The surface that this nanobody covers belongs to a putative DsbA family dithiol-disulfide isomerase from Rhodobacterales. It combines a helical face, which displays tryptophan, histidine and arginine side chains, with a neighbouring strand and loop whose backbone is available for hydrogen bonding. All structures and binding outcomes described here are computed, and none has been measured.

The target sequence is MKSPVLTIDFFHDAVCGWCFVMSPKLRKLAAEFPIRVRHRTFVLQDSPAKLAATFGSAEKAKSVILGHWERCAEHDEGGRINVEGMRRQRFPYPTGLLNAKACKAAELQAGDARHWDYFDAVQVAHLTENRNIADETALLDAALSCGLDAGRLRKDMHSAEVAQLVSRDRQLAASWRISAVPTLAVSGGKWQLRHGSLSQMRAELALFVSYEQA

The starting binder is QVQLVESGGGPVEAGGSLRLSCAASGRTFSIYAMAWFRQAPGKEREFLSVLDLGFGEKSIADSVKGRFTMSRDPAKITVYLQMNGLKPEDTAVYYCAAAPSHNWYFREYGKGYADWGQGTQVTVSS

Structure prediction before any mutation:
């Protein structure tokens, strides 16, 4: 197999249901095309206070976002999204800063592939198991499920190095005018691959690969 | 930045037909869905139809079902609203809107749509 022809920067936040729906499709495409996937942490809301301010209250935020989950579930092949289970949880809808740091800590241990594995595990904890991914315990359990060193992850996720890695991804998103997730930025943001059906995404990616080989 | 340009509006007699079009330009890869709304004087904006460009999902409001059909040009980000059997009650400004994610809504007067065209007037005479 030839070296990757192009790089896709996958901007994501583990709180986002559409990232969960899209991730397995992107894995299939990465197996079919000569692409490299880089993982970029994006934080939709910095804090519970900011989430509440954006939606009017913590209760409204959770209600609106679970409405988004219902749409995600309509497109989730395996029935993995448990909307009613999350509705029953007493904790407020989580925000993404801590899990973004945990994803970068996973990346420090074993690179992009383990970042992706860890991100997917955190999303299972969030969307399927309805655990509080703002809680460090849930993030450490996800590390164990991926065979990562949870003790090292705990230390690294609170480090200045990881904070700076997350900040760099957020600065990159701003410089590329990325304001939503998931975003699949192709060839340094020259194009974006739109999330959709696997067949639609495959067709569009084939065009981008052909443009780079020309 | 996405720009939306509607065309195809104008006067029409009751029972007649019009085809509206909306062409998108700019950062069109950021568009996940395109929709048609209308607003009659003194009324709130009414959802008519939406097409999700990534999944191909379509929806149409019950008030116009059977008379209005939404479609797209497969080669470009252009959507159409075919309006048949027009009635004086269909007189309104018709707007094209674009959503930046799959989290678009049927109600709440266009919540979930970030970009809007300037609108095109449709006037149906009795």
């Amino acid at each position: 197999m030839k070296s990757p022809v192009l790089t896709i920067d996958f901007f994501h936040d583990a709180v986002c249901g559409w990232c969960f729906v899209m991730s397995p499709k992107l894995r299939k495409l990465a197996a079919e095309f000569p692409i490299r996937v880089r993982h970029r942490t994006f934080v939709l809301q910095d804090s519970p206070a900011k989430l509440a301010a954006t939606f009017g209250s913590a209760e409204k935020a959770k209600s609106v976002i679970l409405g988004h989950w219902e749409r995600c579930a309509e497109h989730d092949e395996g029935g993995r999204i448990n909307v009613e289970g999350m509705r029953r949880q007493r904790f407020p809808y989580p925000t993404g800063l801590l899990n973004a740091k945990a994803c970068k800590a996973a990346e420090l241990q074993a690179g992009d592939a383990r970042h992706w594995d860890y991100f997917d595990a955190v999303q299972v904890a969030h969307l399927t198991e309805n655990r509080n991914i703002a809680d460090e315990t849930a993030l450490l359990d996800a590390a164990l499920s991926c065979g990562l060193d949870a003790g090292r992850l705990r230390k690294d996720m609170h480090s200045a190095e990881v904070a700076q890695l997350v900040s760099r991804d957020r600065q990159l998103a701003a410089s590329w005018r990325i304001s939503a997730v998931p975003t699949l930025a192709v060839s340094g943001g020259k194009w974006q691959l739109r999330h959709g059906s696997l067949s639609q995404m495959r067709a569009e990616l084939a065009l981008f690969v052909s443009y780079e080989q020309a | 930045q996405v720009q939306l340009v509607e065309s195809g509006g104008g006067p029409v007699e009751a029972g007649g037909s019009l085809r509206l079009s909306c062409a998108a330009s700019g950062r069109t890869f950021s568009i996940y869905a395109m929709a048609w709304f209308r607003q009659a004087p003194g009324k709130e904006r009414e959802f008519l139809s939406v097409l999700d460009l990534g999944f191909g999902e379509k929806s149409i409001a019950d008030s116009v079902k059977g008379r209005f059909t939404m479609s797209r040009d497969p080669a470009k980000i252009t959507v159409y609203l075919q309006m048949n059997g027009l009635k004086p009650e269909d007189t309104a400004v018709y707007y094209c809107a674009a959503a930046p994610s799959h989290n678009w809504y049927f109600r709440e007067y266009g919540k979930g749509y970030a970009d809007w065209g300037q609108g095109t007037q449709v006037t149906v005479s009795s």

Residues are numbered sequentially along each chain, without an antibody numbering scheme. The binder's CDR1 lies along the target from Gln192 to His195, CDR2 reaches Trp18, Arg71 and His75, and CDR3 sits against Trp18, His68 and Arg71. Each design is made from, and compared with, the best one so far, called the working design.

The first design changes Phe55 to Leu in CDR2, and predicted binding deteriorates sharply. The binder's phenylalanine rests among target Trp18, His75, Gly196 and Ser197, whereas the leucine variant has no reliable placement on the target. Leucine is also hydrophobic, so the site probably needs the breadth of a flat ring as well.

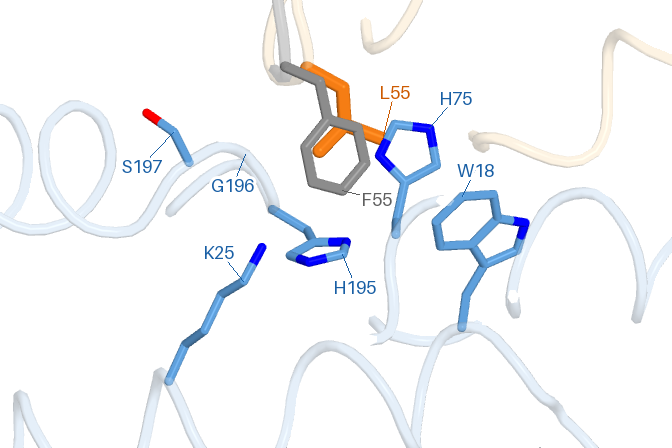
Phe55 to Leu near target Trp18, His75, Gly196 and Ser197, with the old side chain gray, the new one orange and target residues blue. Dashes in these pictures mark polar contacts in a single prediction; the text goes by what most predictions agree on, which may be fewer bonds.

If the binder instead receives Tyr32 to Arg, Gly54 to Thr and Asn103 to Val, it is predicted to bind far less strongly. Its position on the target becomes uncertain, and any of the mutations could be responsible. Arginine brings positive charge to where Tyr32 lies against target Arg194 and His195. Threonine may disturb the backbone hydrogen bond from Gly54 to target Ser197, and valine cannot reproduce the side-chain hydrogen bonds of Asn103 to target Trp18 and His68.

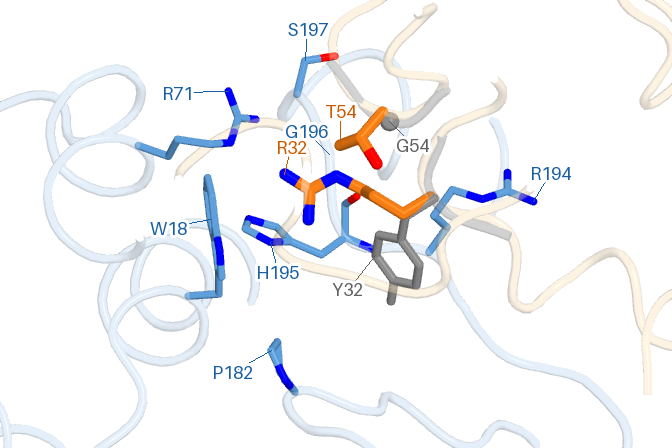
Gly54 to Thr and Tyr32 to Arg, laid onto the earlier pose, near target Arg194, His195 and Ser197.

With Phe29 to Asn, Tyr32 to Glu and His102 to Val included, the binder is expected to fall far short of the working design. No convincing complex emerges. The mutations remove the Phe29 ring from target Gln192, the Tyr32 ring from Arg194 and His195, and the His102 ring from Trp18 and His195. Their separate costs cannot be told apart.

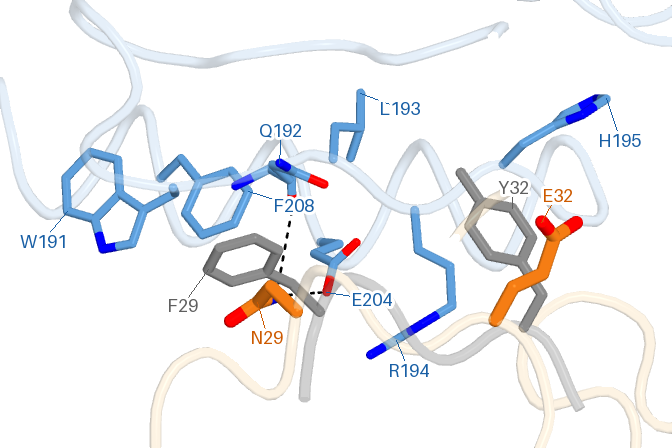
Phe29 to Asn and Tyr32 to Glu, with target Gln192, Arg194 and His195.

For Tyr32 to Phe, Glu57 to Trp and Tyr105 to Leu, the result is much poorer predicted binding. The binder again lacks a dependable orientation. Each mutation removes a polar group, including the Glu57 carboxylate that pairs with target Arg71 and the Tyr105 hydroxyl that hydrogen bonds to target His68.

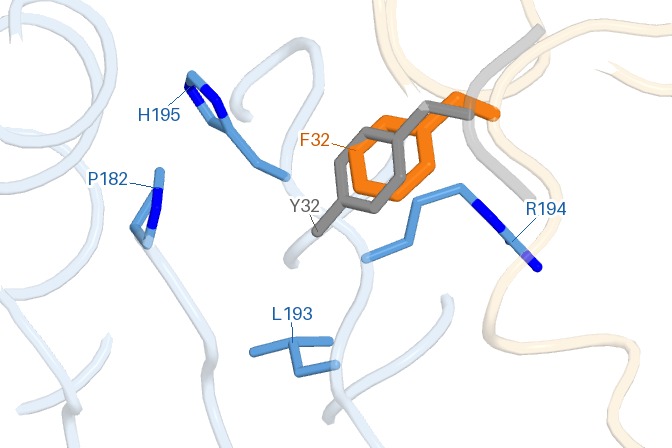
Tyr32 to Phe beside target Pro182, Leu193, Arg194 and His195.

His102 to Pro, alone in CDR3, greatly weakens modelled binding. The histidine lies against target Trp18 and His195 and hydrogen bonds to the backbone of His195, while its own backbone bonds to Arg71. The proline variant cannot be placed with confidence. Proline restricts backbone geometry and has no amide hydrogen, so a distorted loop may matter more than the missing side chain.

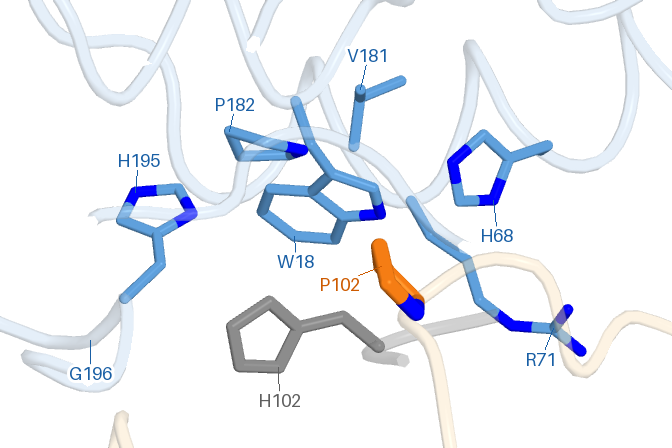
His102 to Pro among target Trp18, His68, Arg71 and His195.

Under Tyr32 to Phe by itself, predicted binding is far worse. The ring that lies on target Arg194 and His195 remains and only its hydroxyl goes, yet the binding mode becomes uncertain. That hydroxyl has no evident hydrogen-bond partner on the target, so the contacts do not explain the loss, although the position may need some polarity.

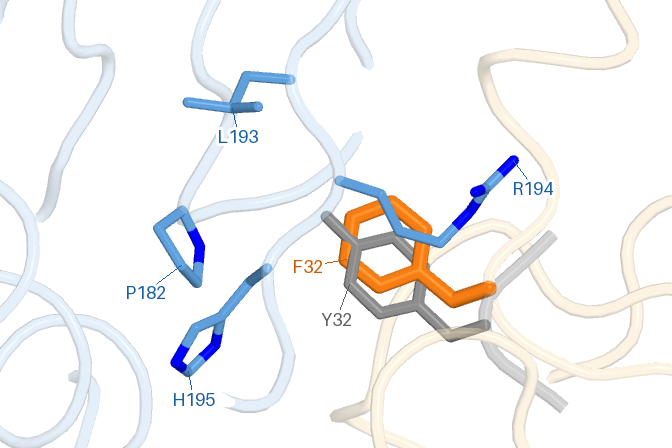
Tyr32 to Phe as a single mutation, near target Arg194 and His195.

The next design changes Asp52 to Asn in CDR2, and computed binding drops steeply. The aspartate only grazes target Arg71, but its neutral counterpart leaves the binder without a settled position. Since the shape is nearly unchanged, the charge may be what matters.

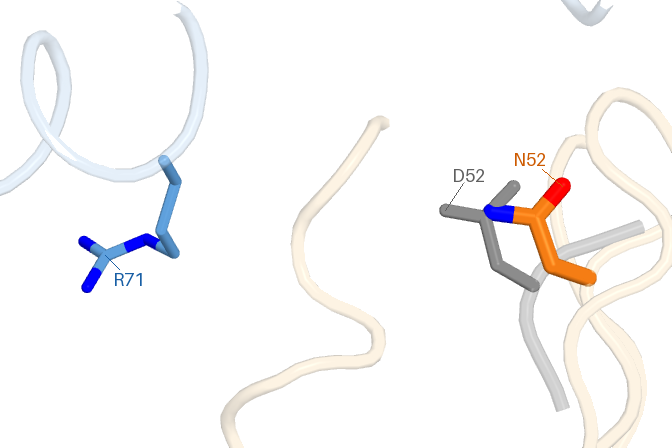
Asp52 to Asn near target Arg71.

If the mutation is Asp52 to Gly, the binder is expected to bind much less strongly. This variant also yields no credible complex. So slight a contact hardly accounts for either result at this position. The carboxylate may attract target Arg71 from a distance or help to hold CDR2 in shape.

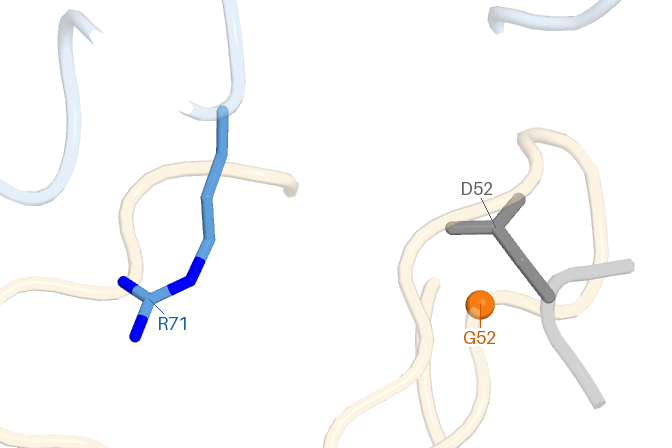
Asp52 to Gly near target Arg71.

With Tyr32 to Gln included, the binder is predicted to outbind the working design. In place of ring packing on target Arg194 and His195, the glutamine hydrogen bonds to the backbone of His195. Binder Phe29 now reaches target Trp191, Pro100 meets Ala180, and Arg27 escapes the like charge of Arg177. Binder His102 shifts its hydrogen bond from the backbone of His195 to the side chain. A flexible, neutral amide seems to suit this exposed backbone better than either aromatic ring. This becomes the working design.

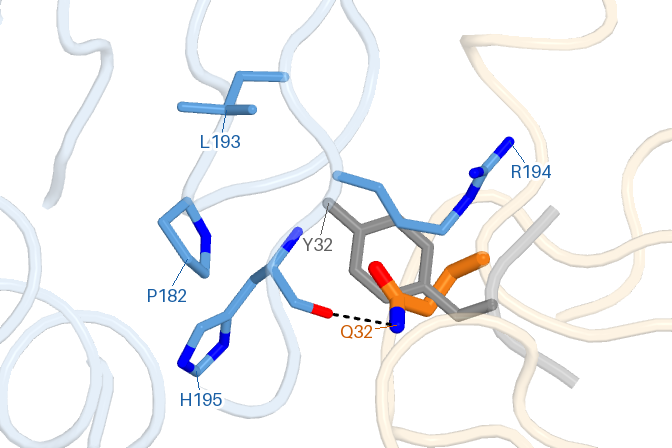
Tyr32 to Gln beside target Leu193, Arg194 and His195.

For Ser30 to Ile in CDR1, the result is essentially unchanged predicted binding. Both side chains merely brush target Gln192. Elsewhere, binder Arg27 returns to target Arg177, Pro100 leaves Ala180, and Asn103 loses its hydrogen bond to His68, with little net effect. The mutation is not kept.

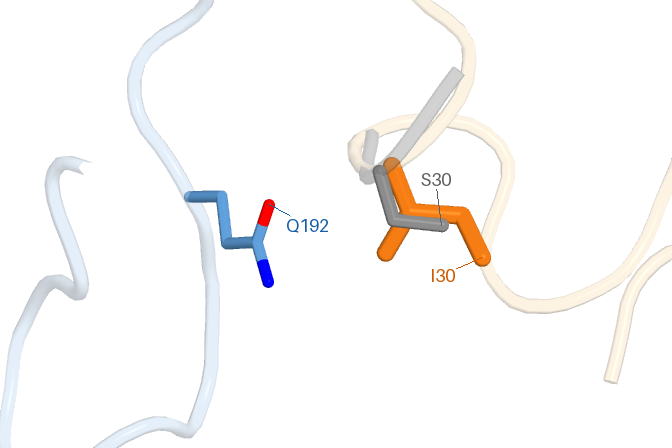
Ser30 to Ile next to target Gln192.

Ser30 to Leu leaves modelled binding about as it is. Leucine does settle against target Gln192, while binder Pro100 loses touch with Ala180. Position 30 appears to lie at the rim, where extra hydrophobic bulk earns little, and the serine stays.

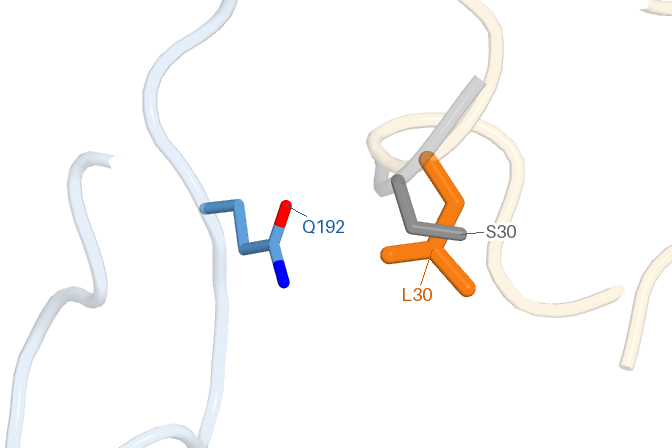
Ser30 to Leu next to target Gln192.

Under Glu57 to Asp, Phe106 to Trp and Ala114 to Asp, predicted binding is better. The shorter acid at position 57 keeps a hydrogen bond to target His75 and gives up the salt bridge to Arg71, but it also draws back from the like charge of Glu74. In CDR3, Asp114 adds a hydrogen bond to target Ser179, while neither ring at position 106 makes a lasting contact. The gain cannot be assigned to one mutation, and all three enter the working design.

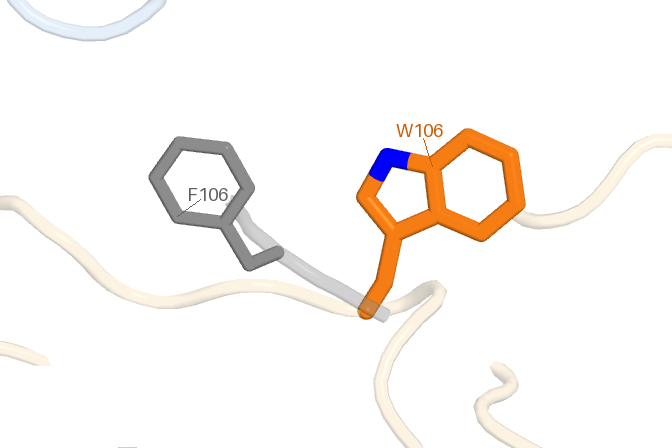
Phe106 to Trp, with the old binder laid onto the new pose and no target residue close enough to be drawn.

The next design changes His102 to Leu, Asn103 to Asp and Tyr109 to Lys, all in CDR3, and predicted binding improves. Leu102 gives up the histidine's contacts with target His195 and only skims Trp18. Asp103 still lies against target His68 and now hydrogen bonds to it, where the asparagine bonded to Trp18. Position 109 stays clear of the target.

The neighbouring residues adjust. Binder Trp104 settles on target Arg71, and Asp57 moves against His75 and back toward Glu74, while CDR2 loses contacts with Arg194 and Ser197. A carboxylate is a good partner for histidine, which may contribute, but no mutation is isolated. All three are carried forward, showing that His102 can be replaced in this setting.

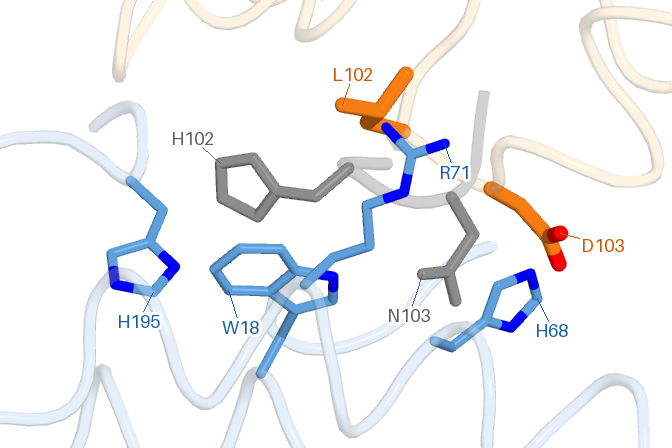
Asn103 to Asp and His102 to Leu, with target Trp18, His68, Arg71 and His195.

If the binder is returned to three starting residues by Asp103 to Asn, Trp106 to Phe and Asp114 to Ala, it is predicted to bind less strongly. Asn103 leaves target His68 and makes only glancing contact with Trp18, and Ala114 loses a light touch on Ser179. Binder Trp106 by now rests on target Thr54 and Phe55, and phenylalanine does the same. Binder Asp57 also loses packing on target His75, as does Tyr105 on Lys60. The lost hold on His68 is a plausible cause, though unproven, and the working design stands.

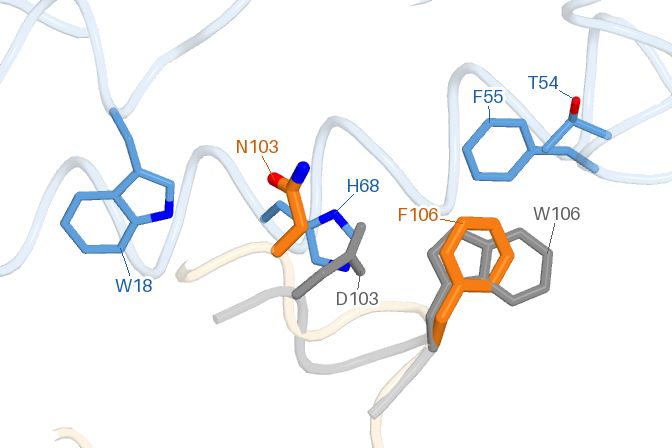
Trp106 to Phe and Asp103 to Asn, with target Trp18, Thr54, Phe55 and His68.

With Ile31 to Phe, Phe55 to Tyr and Trp104 to Ala included, the binder is expected to underperform the working design by a wide margin. Position 31 keeps its backbone hydrogen bond to target Arg194. Tyr55 preserves the ring's packing and even adds hydrogen bonds to target Lys25 and His195. Ala104, however, abandons target Arg71 and scarcely reaches His68. Losing an indole against arginine could be costly, as could burying a hydroxyl, so added hydrogen bonds do not guarantee a gain.

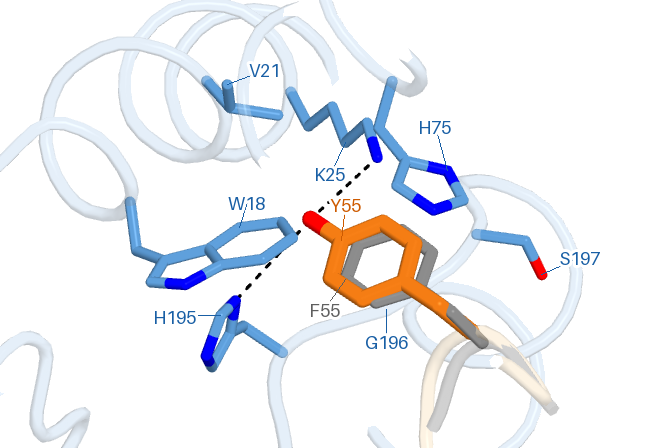
Phe55 to Tyr among target Trp18, Lys25, His75 and His195.

For Gln32 to Glu, Phe55 to Ser and Ser101 to Trp, the result is far poorer predicted binding. The binder has no well-defined position on the target. Glutamate cannot donate a hydrogen bond to the backbone of target His195 as glutamine can, and serine is too small to span target Trp18 and His75. Tryptophan adds bulk where Ser101 just reaches target Ala180. Any of these could contribute.

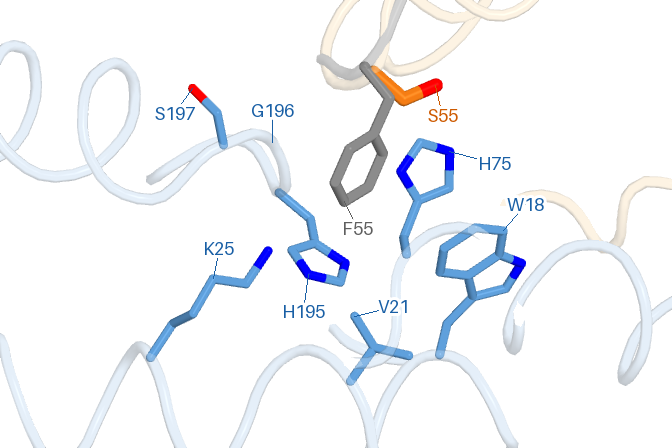
Phe55 to Ser, laid onto the earlier pose, among target Trp18, His75, His195 and Gly196.

Phe29 to Gln, Ser30 to Leu and Ile31 to Gln, together in CDR1, greatly weaken modelled binding. Gln29 still meets target Gln192 but loses Trp191, Leu30 lies on Gln192, and Gln31 retains the backbone bond to Arg194. Elsewhere, binder Leu53 gains contact with target Arg194 and Asp57 loses packing on His75. Leu30 made little difference earlier, so suspicion falls on the loss of hydrophobic side chains at positions 29 and 31.

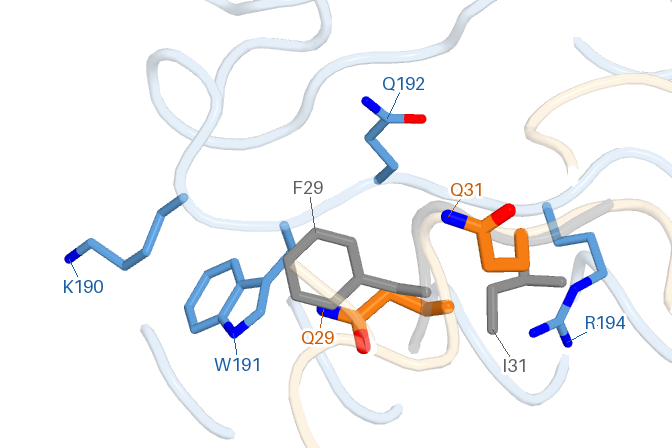
Phe29 to Gln and Ile31 to Gln, with target Trp191, Gln192 and Arg194.

Under Gln32 to Tyr, predicted binding is much worse. The restored ring lies on target Arg194 and His195, but the hydrogen bond to the His195 backbone disappears. Binder Arg27 also loses its bond to the backbone of target Gly189, and the packing of Asp57 on His75 and Tyr105 on Lys60 is lost. This single reversal supports the view that glutamine helps to seat the whole binder.

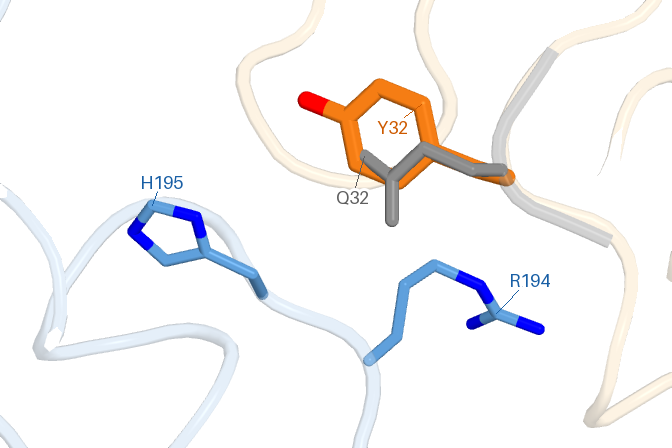
Gln32 to Tyr beside target Arg194 and His195.

The best design overall carries Tyr32 to Gln, Glu57 to Asp, His102 to Leu, Asn103 to Asp, Phe106 to Trp, Tyr109 to Lys and Ala114 to Asp. It is predicted to bind far better than the starting nanobody, through a confidently modelled interface.

Its sequence is QVQLVESGGGPVEAGGSLRLSCAASGRTFSIQAMAWFRQAPGKEREFLSVLDLGFGDKSIADSVKGRFTMSRDPAKITVYLQMNGLKPEDTAVYYCAAAPSLDWYWREKGKGYDDWGQGTQVTVSS

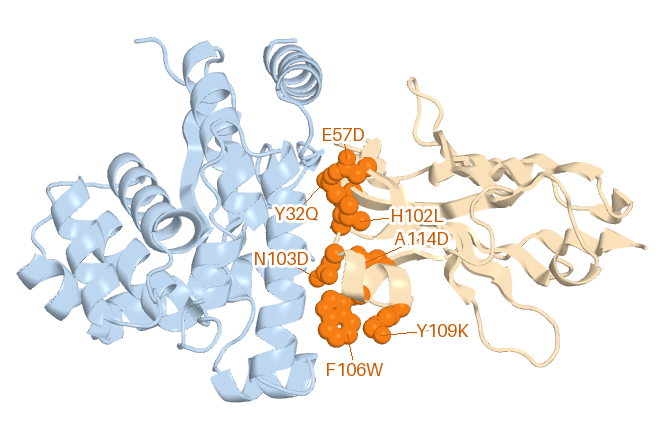
The whole final complex, with the target pale blue, the binder pale orange and the side chains that differ from the start as orange spheres.

Against this target, the predictions most clearly favor three binder residues: a neutral amide at position 32 for the backbone of target His195, phenylalanine at 55 for the patch around target Trp18 and His75, and aspartate at 52 near target Arg71. Binder positions 28 and 31 add backbone hydrogen bonds to target Arg194.

With less certainty, because these residues change only in groups, the predictions favor short acids at 57 and 103 for target His75 and His68. They also favor aromatic rings at 29 for target Trp191, at 104 for Arg71, and at 105 and 106 for the helical surface around the target's own Phe55. They argue against an aromatic ring at binder position 32, a smaller side chain at 55, loss of the charge at 52 and proline at 102, and they offer no reward for hydrophobic bulk at 30.